Designing a minibinder against pteridine reductase

An isoleucine on an exposed strand marks the centre of this site on pteridine reductase from Gammaproteobacteria. The strand offers its backbone for pairing, with helices on either side and charged residues around the rim. The binder is an 85-residue miniprotein. All structures and binding effects here are computed, not measured, and would need confirming by experiment.

Target sequence: MNKDNKRWVLITGGAKRIGAMIARTLHLEGMNLIIHYNTSSDDANNLCAELNSSRSDSAIAIGANLTDQSEVESLIPEIIKQTGQIDALINNASTFYPTPIEDITHDDWDNLMGTNLKAPLFLCKYATPYLKKSKGLYSQYGRYSCYQATKKPPNLWSCKIRLSYANKITS

Starting binder: MNTFSILFAPSRSFRRPLERMVREQSDKTNAIIRLDVIGDDDDDDDDEIVLVEYSSEEEEDAESFLRAFARFRREDRRERRRRRR

Folding the sequences together gives this model.
């Protein structure tokens, strides 16, 4: 068993196209992958089978609808239950389609902004305590969670993340 | 267009190596790479939460960046193991 195979990286939308390229590239470099998908479970499972055939126990697939708040809240805890840690989060999942101003609906807003902006923001929030834990193989989750909840307002960091993903939408 | 972001926690001592890696990738490709420190809940901690935002038109530029990122993380983690002893 490789002692260094604990570097688990989550890739949202990791089953196809750019997400799959990211997964294969990082896997070749020795990282383990959590392949998130919304509806592409077959592609995610096939990619994980490919990666696991190259190095056993190096990839898992996990499904979540990123427009569903409860599924976004559950994603990181479920990953930690399966892998014990997360070393990096890669926000790659996106939804792009034309929404002419005369045709835009509230559902279009929820789908586009939920996937492209809201979920990345909250996934960053939920992953942060575990990203720091991966450095030391020890747990300070109780003290860490309490500190994070009460010490710093997140609005400045939320603005930076939101602006970054808003630019991605307009590209 | 290959657009994604990476959130992770490098050691503070690897801030300059991270900046160097980002600059090198930006210089040798047409990628747009932005580096921000966004989480600093523990100023006595030797790690920071960093967000890297990446965009490029060529897939091979993204692959080059991802390889550099993975190698950077290996070196950062190797140094932590040595210091933990």
């Amino acid at each position: 068993m490789n002692k260094d195979n604990k570097r688990w990286v989550l890739i949202t939308g990791g089953a196809k196209r750019i997400g799959a390229m990211i997964a294969r590239t990082l896997h070749l470099e020795g990282m383990n992958l959590i392949i998130h998908y919304n509806t592409s479970s077959d592609d995610a499972n096939n990619l994980c089978a490919e990666l696991n055939s190259s190095r056993s126990d190096s990839a898992i697939a996990i499904g979540a609808n990123l427009t569903d708040q409860s599924e976004v809240e559950s994603l990181i805890p479920e990953i930690i239950k399966q892998t014990g840690q997360i070393d990096a989060l890669i926000n790659n999942a996106s939804t792009f389609y034309p929404t002419p101003i005369e045709d835009i609906t509230h559902d279009d807003w929820d789908n586009l902004m939920g996937t492209n902006l809201k979920a990345p923001l909250f996934l960053c929030k939920y992953a942060t305590p575990y990203l720091k834990k991966s450095k030391g193989l020890y747990s300070q989750y109780g003290r860490y969670s309490c500190y994070q909840a009460t010490k710093k307002p997140p609005n400045l960091w939320s603005c930076k993340i939101r602006l970054s993903y808003a630019n991605k939408i307009t590209s | 267009m290959n657009t994604f972001s990476i959130l992770f926690a490098p050691s503070r001592s690897f801030r300059r190596p991270l900046e160097r890696m980002v600059r090198e990738q930006s210089d040798k490709t047409n990628a747009i790479i932005r580096l921000d420190v966004i989480g600093d809940d523990d100023d006595d901690d030797d790690d920071e939460i960093v967000l890297v935002e990446y965009s490029s038109e060529e897939e091979e530029d993204a692959e080059s960046f991802l390889r550099a990122f993975a190698r950077f993380r290996r070196e950062d983690r190797r140094e932590r193991r040595r210091r933990r002893r």

The binder's first strand pairs with the target's Leu89 and Asn91, while its Phe4 and Ile6 rest on that central isoleucine, Ile90. Its second helix runs across target residues Met21 to Met31 and on toward Arg7. Each trial mutates the incumbent, the best design so far.

The first trial changes Phe4 to Met, Ile6 to Leu and Arg81 to Asp, and is predicted to impair binding severely. Met4 keeps the target's Ile22 and Ile90 but loses Asn92, while Leu6 still meets Ile90. On the helix, a salt bridge to the target's Asp4 becomes a meeting of like charges. The pose shifts, and either the lost ring or the repulsion could contribute.

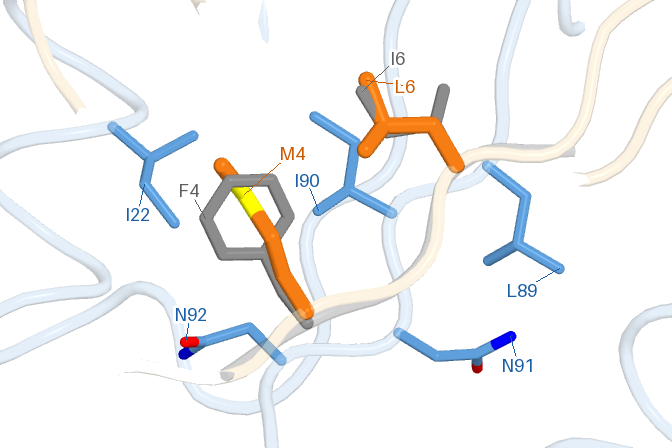
Phe4 to Met and Ile6 to Leu near target Ile22, Ile90 and Asn92, with the old binder overlaid on the new pose, old side chains gray, new ones orange and target residues blue. Each close-up shows one of several predicted models, with close polar atoms joined by dashes; the text goes by what most predictions agree on, which may be fewer bonds.

Asp47 to Glu, in a binder loop, is predicted to improve binding. The aspartate only grazes the target's Lys132, whereas the glutamate lies against it and hydrogen bonds to the backbone of Lys133 in a shifted pose. The extra methylene probably gives the acid the reach this lysine-rich loop requires. This design becomes the incumbent.

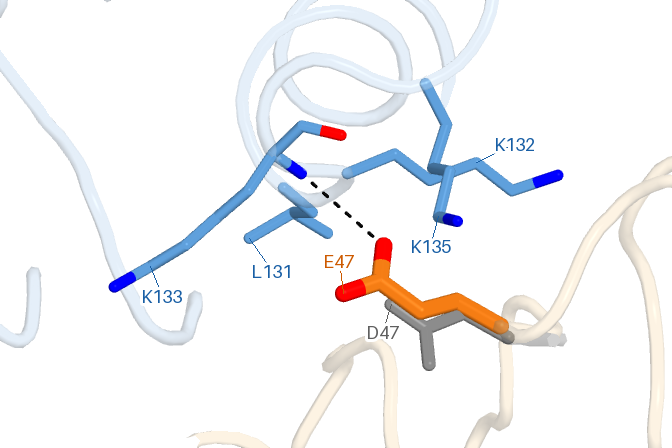
Asp47 to Glu beside target Lys132 and Lys133, with the old binder overlaid on the new pose.

Together, Ser5 to Asp, Ile38 to Tyr and Ile49 to Gln are predicted to impair binding. Asp5 adds a salt bridge to the target's Lys160, and Tyr38 leaves Trp157 for Tyr144 and the Cys146 backbone. Gln49 hydrogen bonds to Thr128 but gives up the isoleucine's packing on Leu131 and Lys132. The binder's Asp45 and Arg77 also lose salt bridges, so the losses may outweigh the new polar contacts.

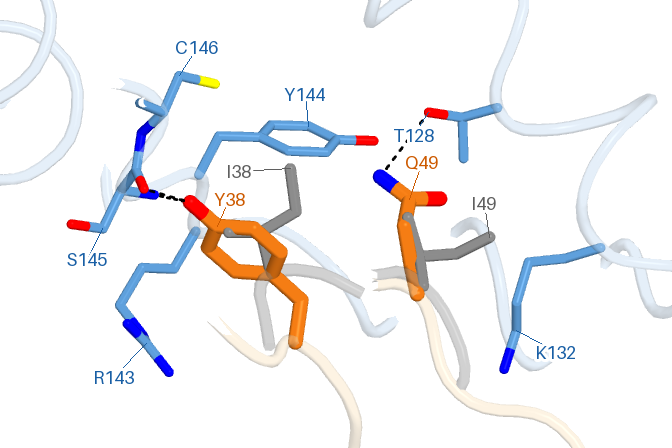
Ile38 to Tyr and Ile49 to Gln with target Thr128, Lys132, Tyr144 and Cys146, the old binder overlaid on the new pose.

Arg81 to Glu leaves predicted binding essentially unchanged. In the incumbent this arginine no longer holds a steady target contact, and the glutamate finds none either. That points away from charge at position 81 as the main problem in the first trial, although the poses differ. The arginine stays.

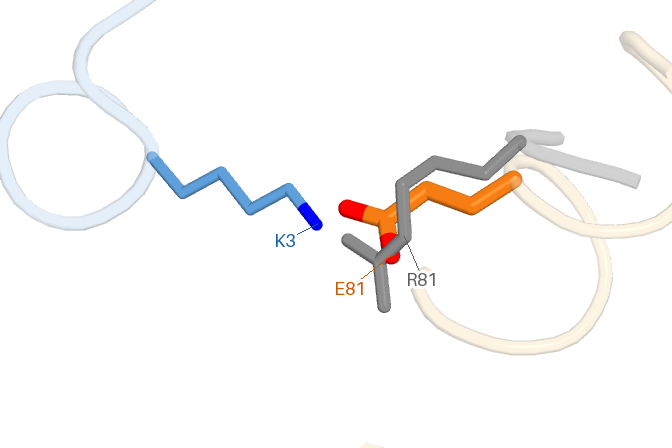
Arg81 to Glu, with target Lys3.

The next trial combines Gly39 to Glu, Arg73 to Met and Arg77 to Glu, and is predicted to improve binding. Both arginines form salt bridges with the target's Asp87, but Arg77 also sits against Arg7 and near Lys133, which share its charge. Now Glu77 pairs with Arg7, and Met73 lies on Arg7 and Met31. Glu39 merely brushes the target's Ala149, while the binder's Glu47 gains hydrogen bonds to Ser134. Relief of crowded positive charge is a plausible explanation, though no mutation is isolated. All three pass into the new incumbent.

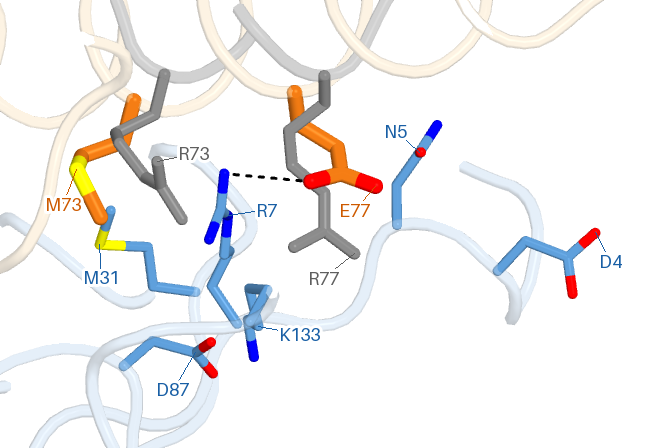
Arg77 to Glu and Arg73 to Met among target Arg7, Met31, Asp87 and Lys133.

With Ile6 to Trp, Arg34 to Glu and Met73 to Asp, the prediction is greatly impaired binding. Trp6 extends from the target's Ile90 to Leu26, Glu34 forms a salt bridge with Lys160, and Asp73 forms one with Arg7. As the pose moves, however, the binder's Ala70 comes off Met31 and its Glu77 stops packing on Arg7. The bulky indole, or a charge beside the nonpolar Met31, may unseat the helix.

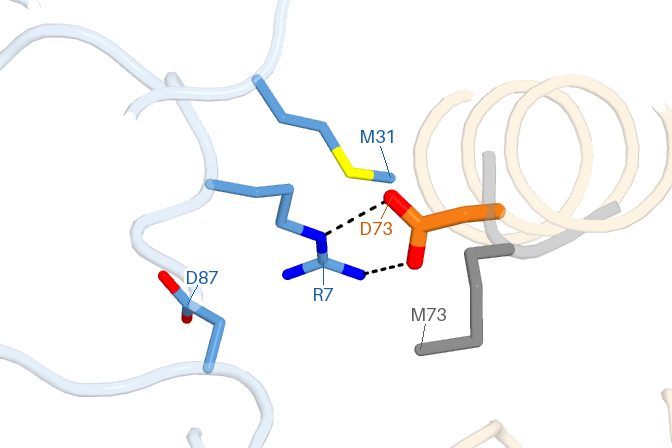
Met73 to Asp beside target Arg7, Met31 and Asp87.

Changing Phe4 to Leu, Ser5 to Asn and Leu51 to Val is predicted to impair binding. Asn5 keeps the backbone pairing with the target's Asn91 and adds a side-chain hydrogen bond, and position 51 stays peripheral. Leu4 reaches Ile22 and Asn92 but misses Ile90, which suggests that it cannot span the patch as the aromatic ring does.

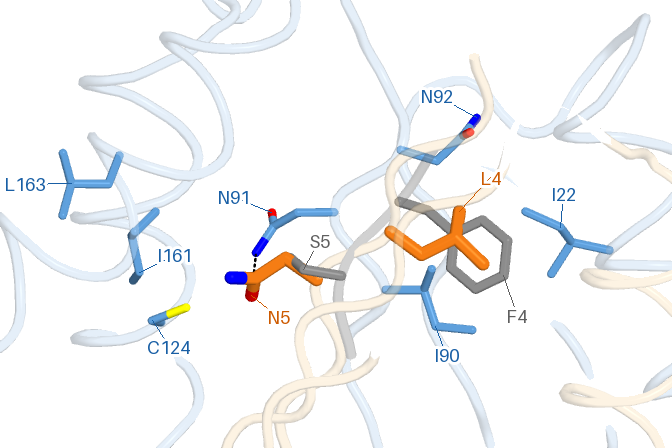
Phe4 to Leu and Ser5 to Asn near target Ile22, Ile90, Asn91 and Asn92.

A design carrying Glu47 to Gly, Glu53 to Leu and Asp76 to Tyr is predicted to impair binding sharply. Glycine gives up the glutamate's packing and hydrogen bonds along the target's Lys132 to Ser134, and Tyr76 abandons a salt bridge with Arg7. Position 53 makes only glancing contact either way. Removing acids from both basic patches is the likely cost.

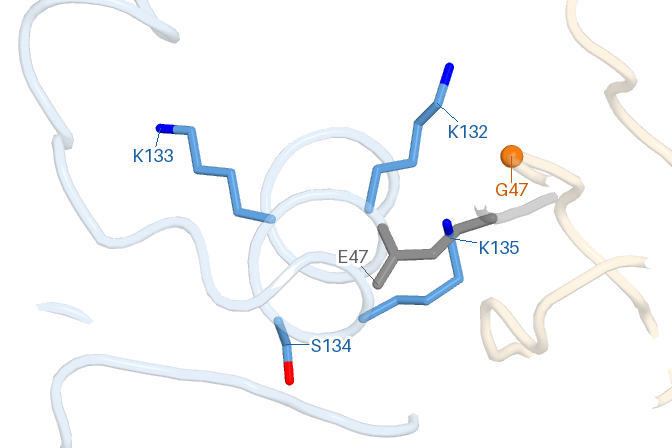
Glu47 to Gly beside target Lys132, Lys133, Ser134 and Lys135.

Ile6 to Phe, Ile38 to Glu and Leu66 to Tyr, taken together, are predicted to impair binding heavily. Leu66 sits among the target's Met21, Ile22, Thr25 and Leu26. Tyrosine loses Met21 and Thr25 and reaches Ile90, where Phe6 also rests, while the binder's Phe4 loses its hold there. Glu38 has no lasting contact. The added rings may overcrowd the core.

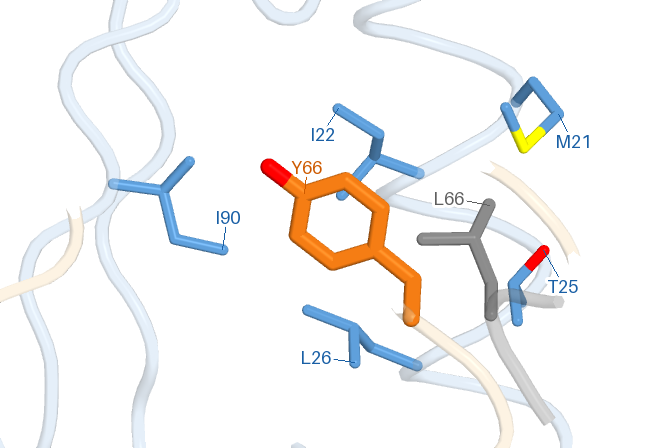
Leu66 to Tyr among target Met21, Ile22, Thr25, Leu26 and Ile90.

For Phe4 to Val, Phe8 to Gly and Arg80 to Gln, predicted binding is again badly impaired. The complex cannot be modelled reliably, so the new contacts are unknown. In the incumbent, Phe4 covers the target's Ile22, Ile90 and Asn92, and Phe8 covers Ala88. Losing both rings plausibly undermines the pairing strand, whatever is gained by removing the like charge of Arg80 near the target's Arg7.

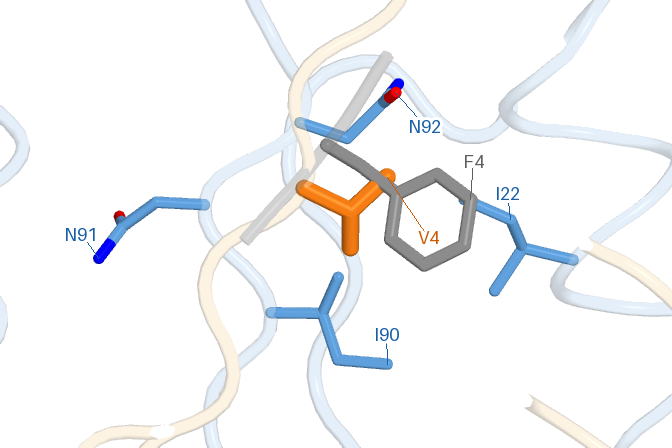
Phe4 to Val, with target Ile22, Ile90, Asn91 and Asn92.

Glu77 to Asp makes no appreciable difference to predicted binding. The shorter acid stops packing on the target's Arg7 but preserves the salt bridge, so charge seems to matter more than length here. Glu77 is retained.

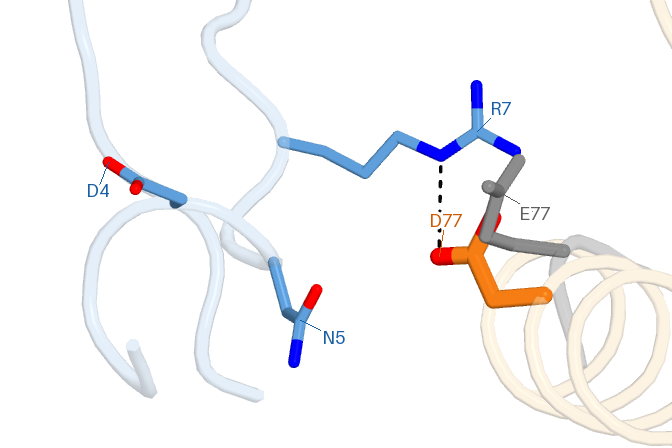
Glu77 to Asp near target Asp4, Asn5 and Arg7.

On its own, Ala9 to Leu is predicted to impair binding. The alanine, just past the first strand, tucks against the target's Leu131 and Lys132, while leucine trades Leu131 for Lys135. The pose shifts, the binder's Asp45 loses its salt bridge to Lys132, and its Glu47 loses backbone hydrogen bonds to Lys133 and Ser134. The larger side chain appears to disturb the neighbouring acidic loop.

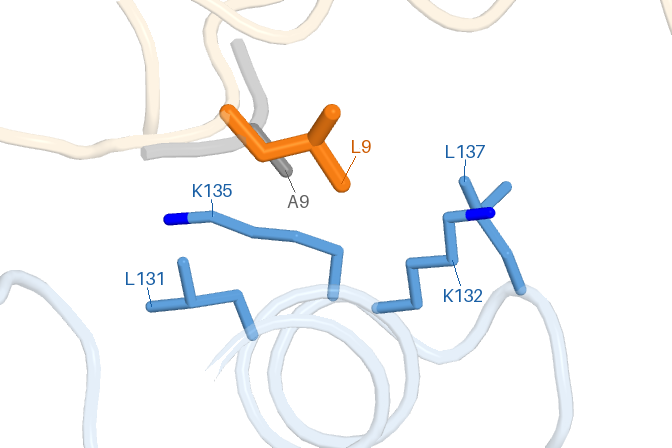
Ala9 to Leu beside target Leu131, Lys132, Lys135 and Leu137.

The combination of Ile6 to Leu, Ala9 to Phe and Ile38 to Tyr is also predicted to impair binding. Leu6 keeps the target's Ile90, and Tyr38 finds no stable partner. Phe9 adds Thr128 to the alanine's contacts, but the binder's Ile49 loses that same threonine and its Glu47 lets go of Ser134. Bulk at position 9 may again be displacing its neighbours.

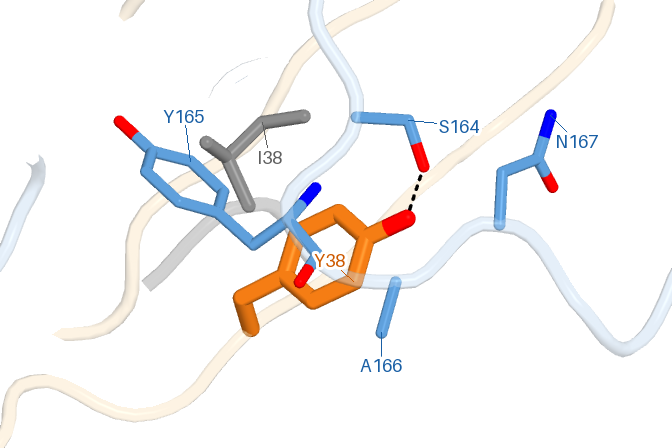
Ile38 to Tyr with target Ser164 to Asn167, the old binder overlaid on the new pose.

Asp36 to His, Glu53 to Asp and Arg81 to Glu have little net effect on predicted binding. Position 36 stays clear of the target, Asp53 settles against the target's Ser164, and Glu81 drops the contact that the arginine now makes with Asp4. These outlying positions seem tolerant, and the incumbent stands.

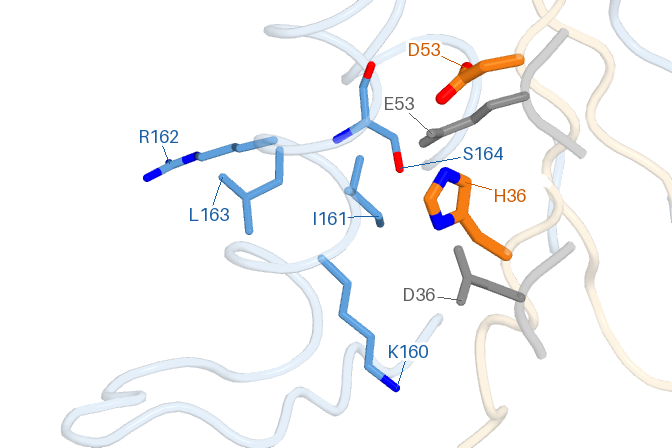
Glu53 to Asp and Asp36 to His near target Lys160, Leu163 and Ser164.

Mutating Phe4 to Asn, Glu47 to Lys and Ala70 to Tyr is predicted to impair binding drastically, and no trustworthy pose emerges. Judging from the old contacts, asparagine would put a polar group on the target's Ile22 and Ile90, lysine would face Lys132 and Lys133, and tyrosine would need room where alanine fits against Glu29 and Met31. Any of these could be responsible.

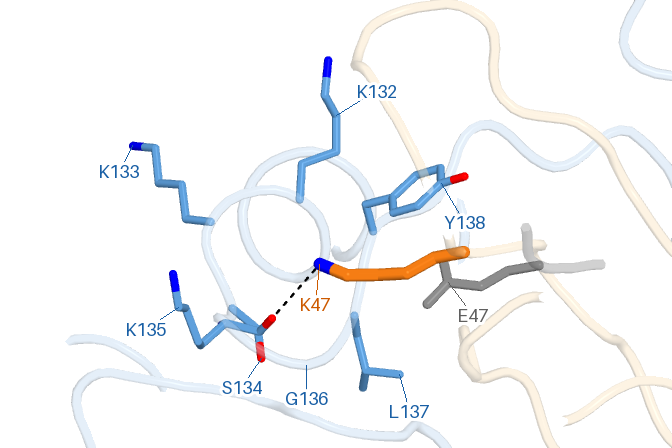
Glu47 to Lys, with the target loop around Lys132, Lys133 and Ser134.

Impaired binding is predicted for Ala9 to Gln, Ile38 to Leu and Arg67 to Lys. Leu38 picks up the target's Trp157, and Lys67 preserves the contact with Glu29. Gln9 leaves Leu131 and hydrogen bonds to the Lys133 backbone, while the binder's Glu47 loses its own bond there and Asp45 loses its salt bridge to Lys132. Like leucine and phenylalanine, glutamine seems to compete with the acidic loop.

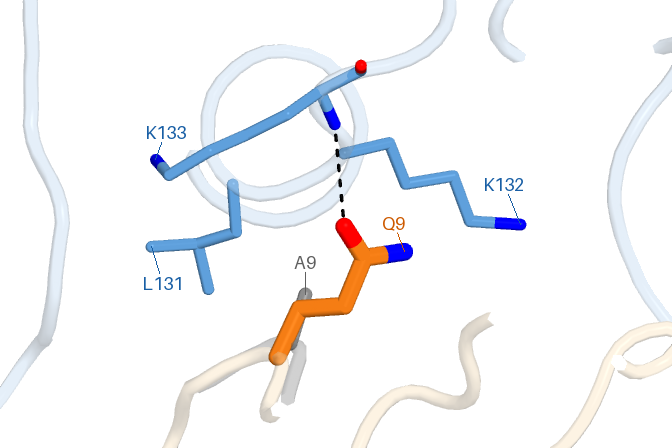
Ala9 to Gln beside target Leu131, Lys132 and Lys133.

Thr3 to Gln is predicted neither to improve nor to impair binding appreciably. Both side chains rest on the target's Lys168, and glutamine adds a hydrogen bond to Ser171. A bond to the chain's last residue, probably mobile and exposed, may be worth little. Thr3 stays.

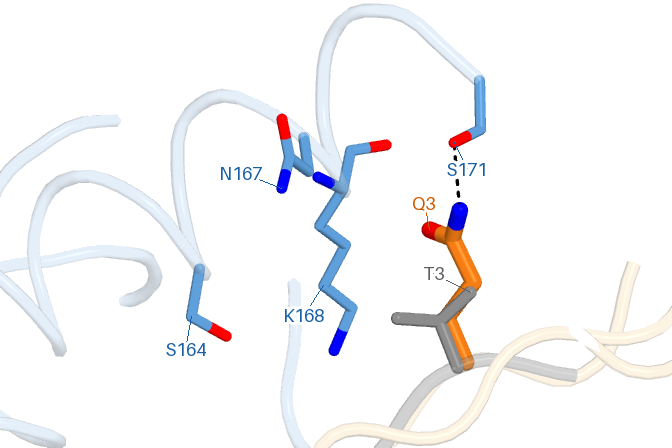
Thr3 to Gln near target Lys168 and Ser171.

The best design overall comes from the fifth trial and carries Gly39 to Glu, Asp47 to Glu, Arg73 to Met and Arg77 to Glu. It is predicted to bind better than the start, with a confidently modelled interface.

Final binder: MNTFSILFAPSRSFRRPLERMVREQSDKTNAIIRLDVIEDDDDDDDEEIVLVEYSSEEEEDAESFLRAFARFMREDERERRRRRR

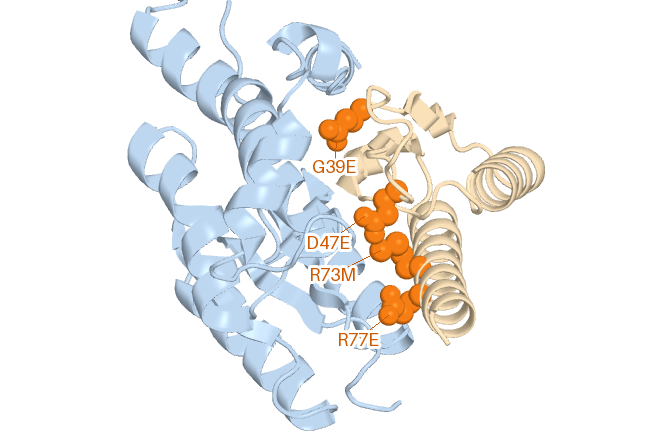
The final complex, with the target pale blue, the binder pale orange and the side chains that differ from the start as orange spheres.

The predictions favor a binder that pairs its backbone with the target's Leu89 and Asn91 through positions 5 and 7 and surrounds that strand with closely fitted nonpolar side chains. In the binder, these are an aromatic Phe4 spanning the target's Ile22, Ile90 and Asn92, Ile6 on Ile90, Leu7 and Ile49 against Leu131, Phe8 on Ala88, and Leu66, Ala70 and Met73 along the surface from Met21 to Met31. Most of these were changed only alongside other mutations, and Leu7 not at all, so their individual importance is inferred.

At the rim, the predictions favor acids facing the target's basic patches: glutamate at binder position 47, supported by Asp45, for the loop from Lys132 to Lys135, and Asp76 with either acid at 77 for Arg7. They favor keeping position 9 small. They argue against shrinking Phe4, crowding the core with extra rings, presenting positive charge to those patches, or trading core packing for peripheral hydrogen bonds and salt bridges.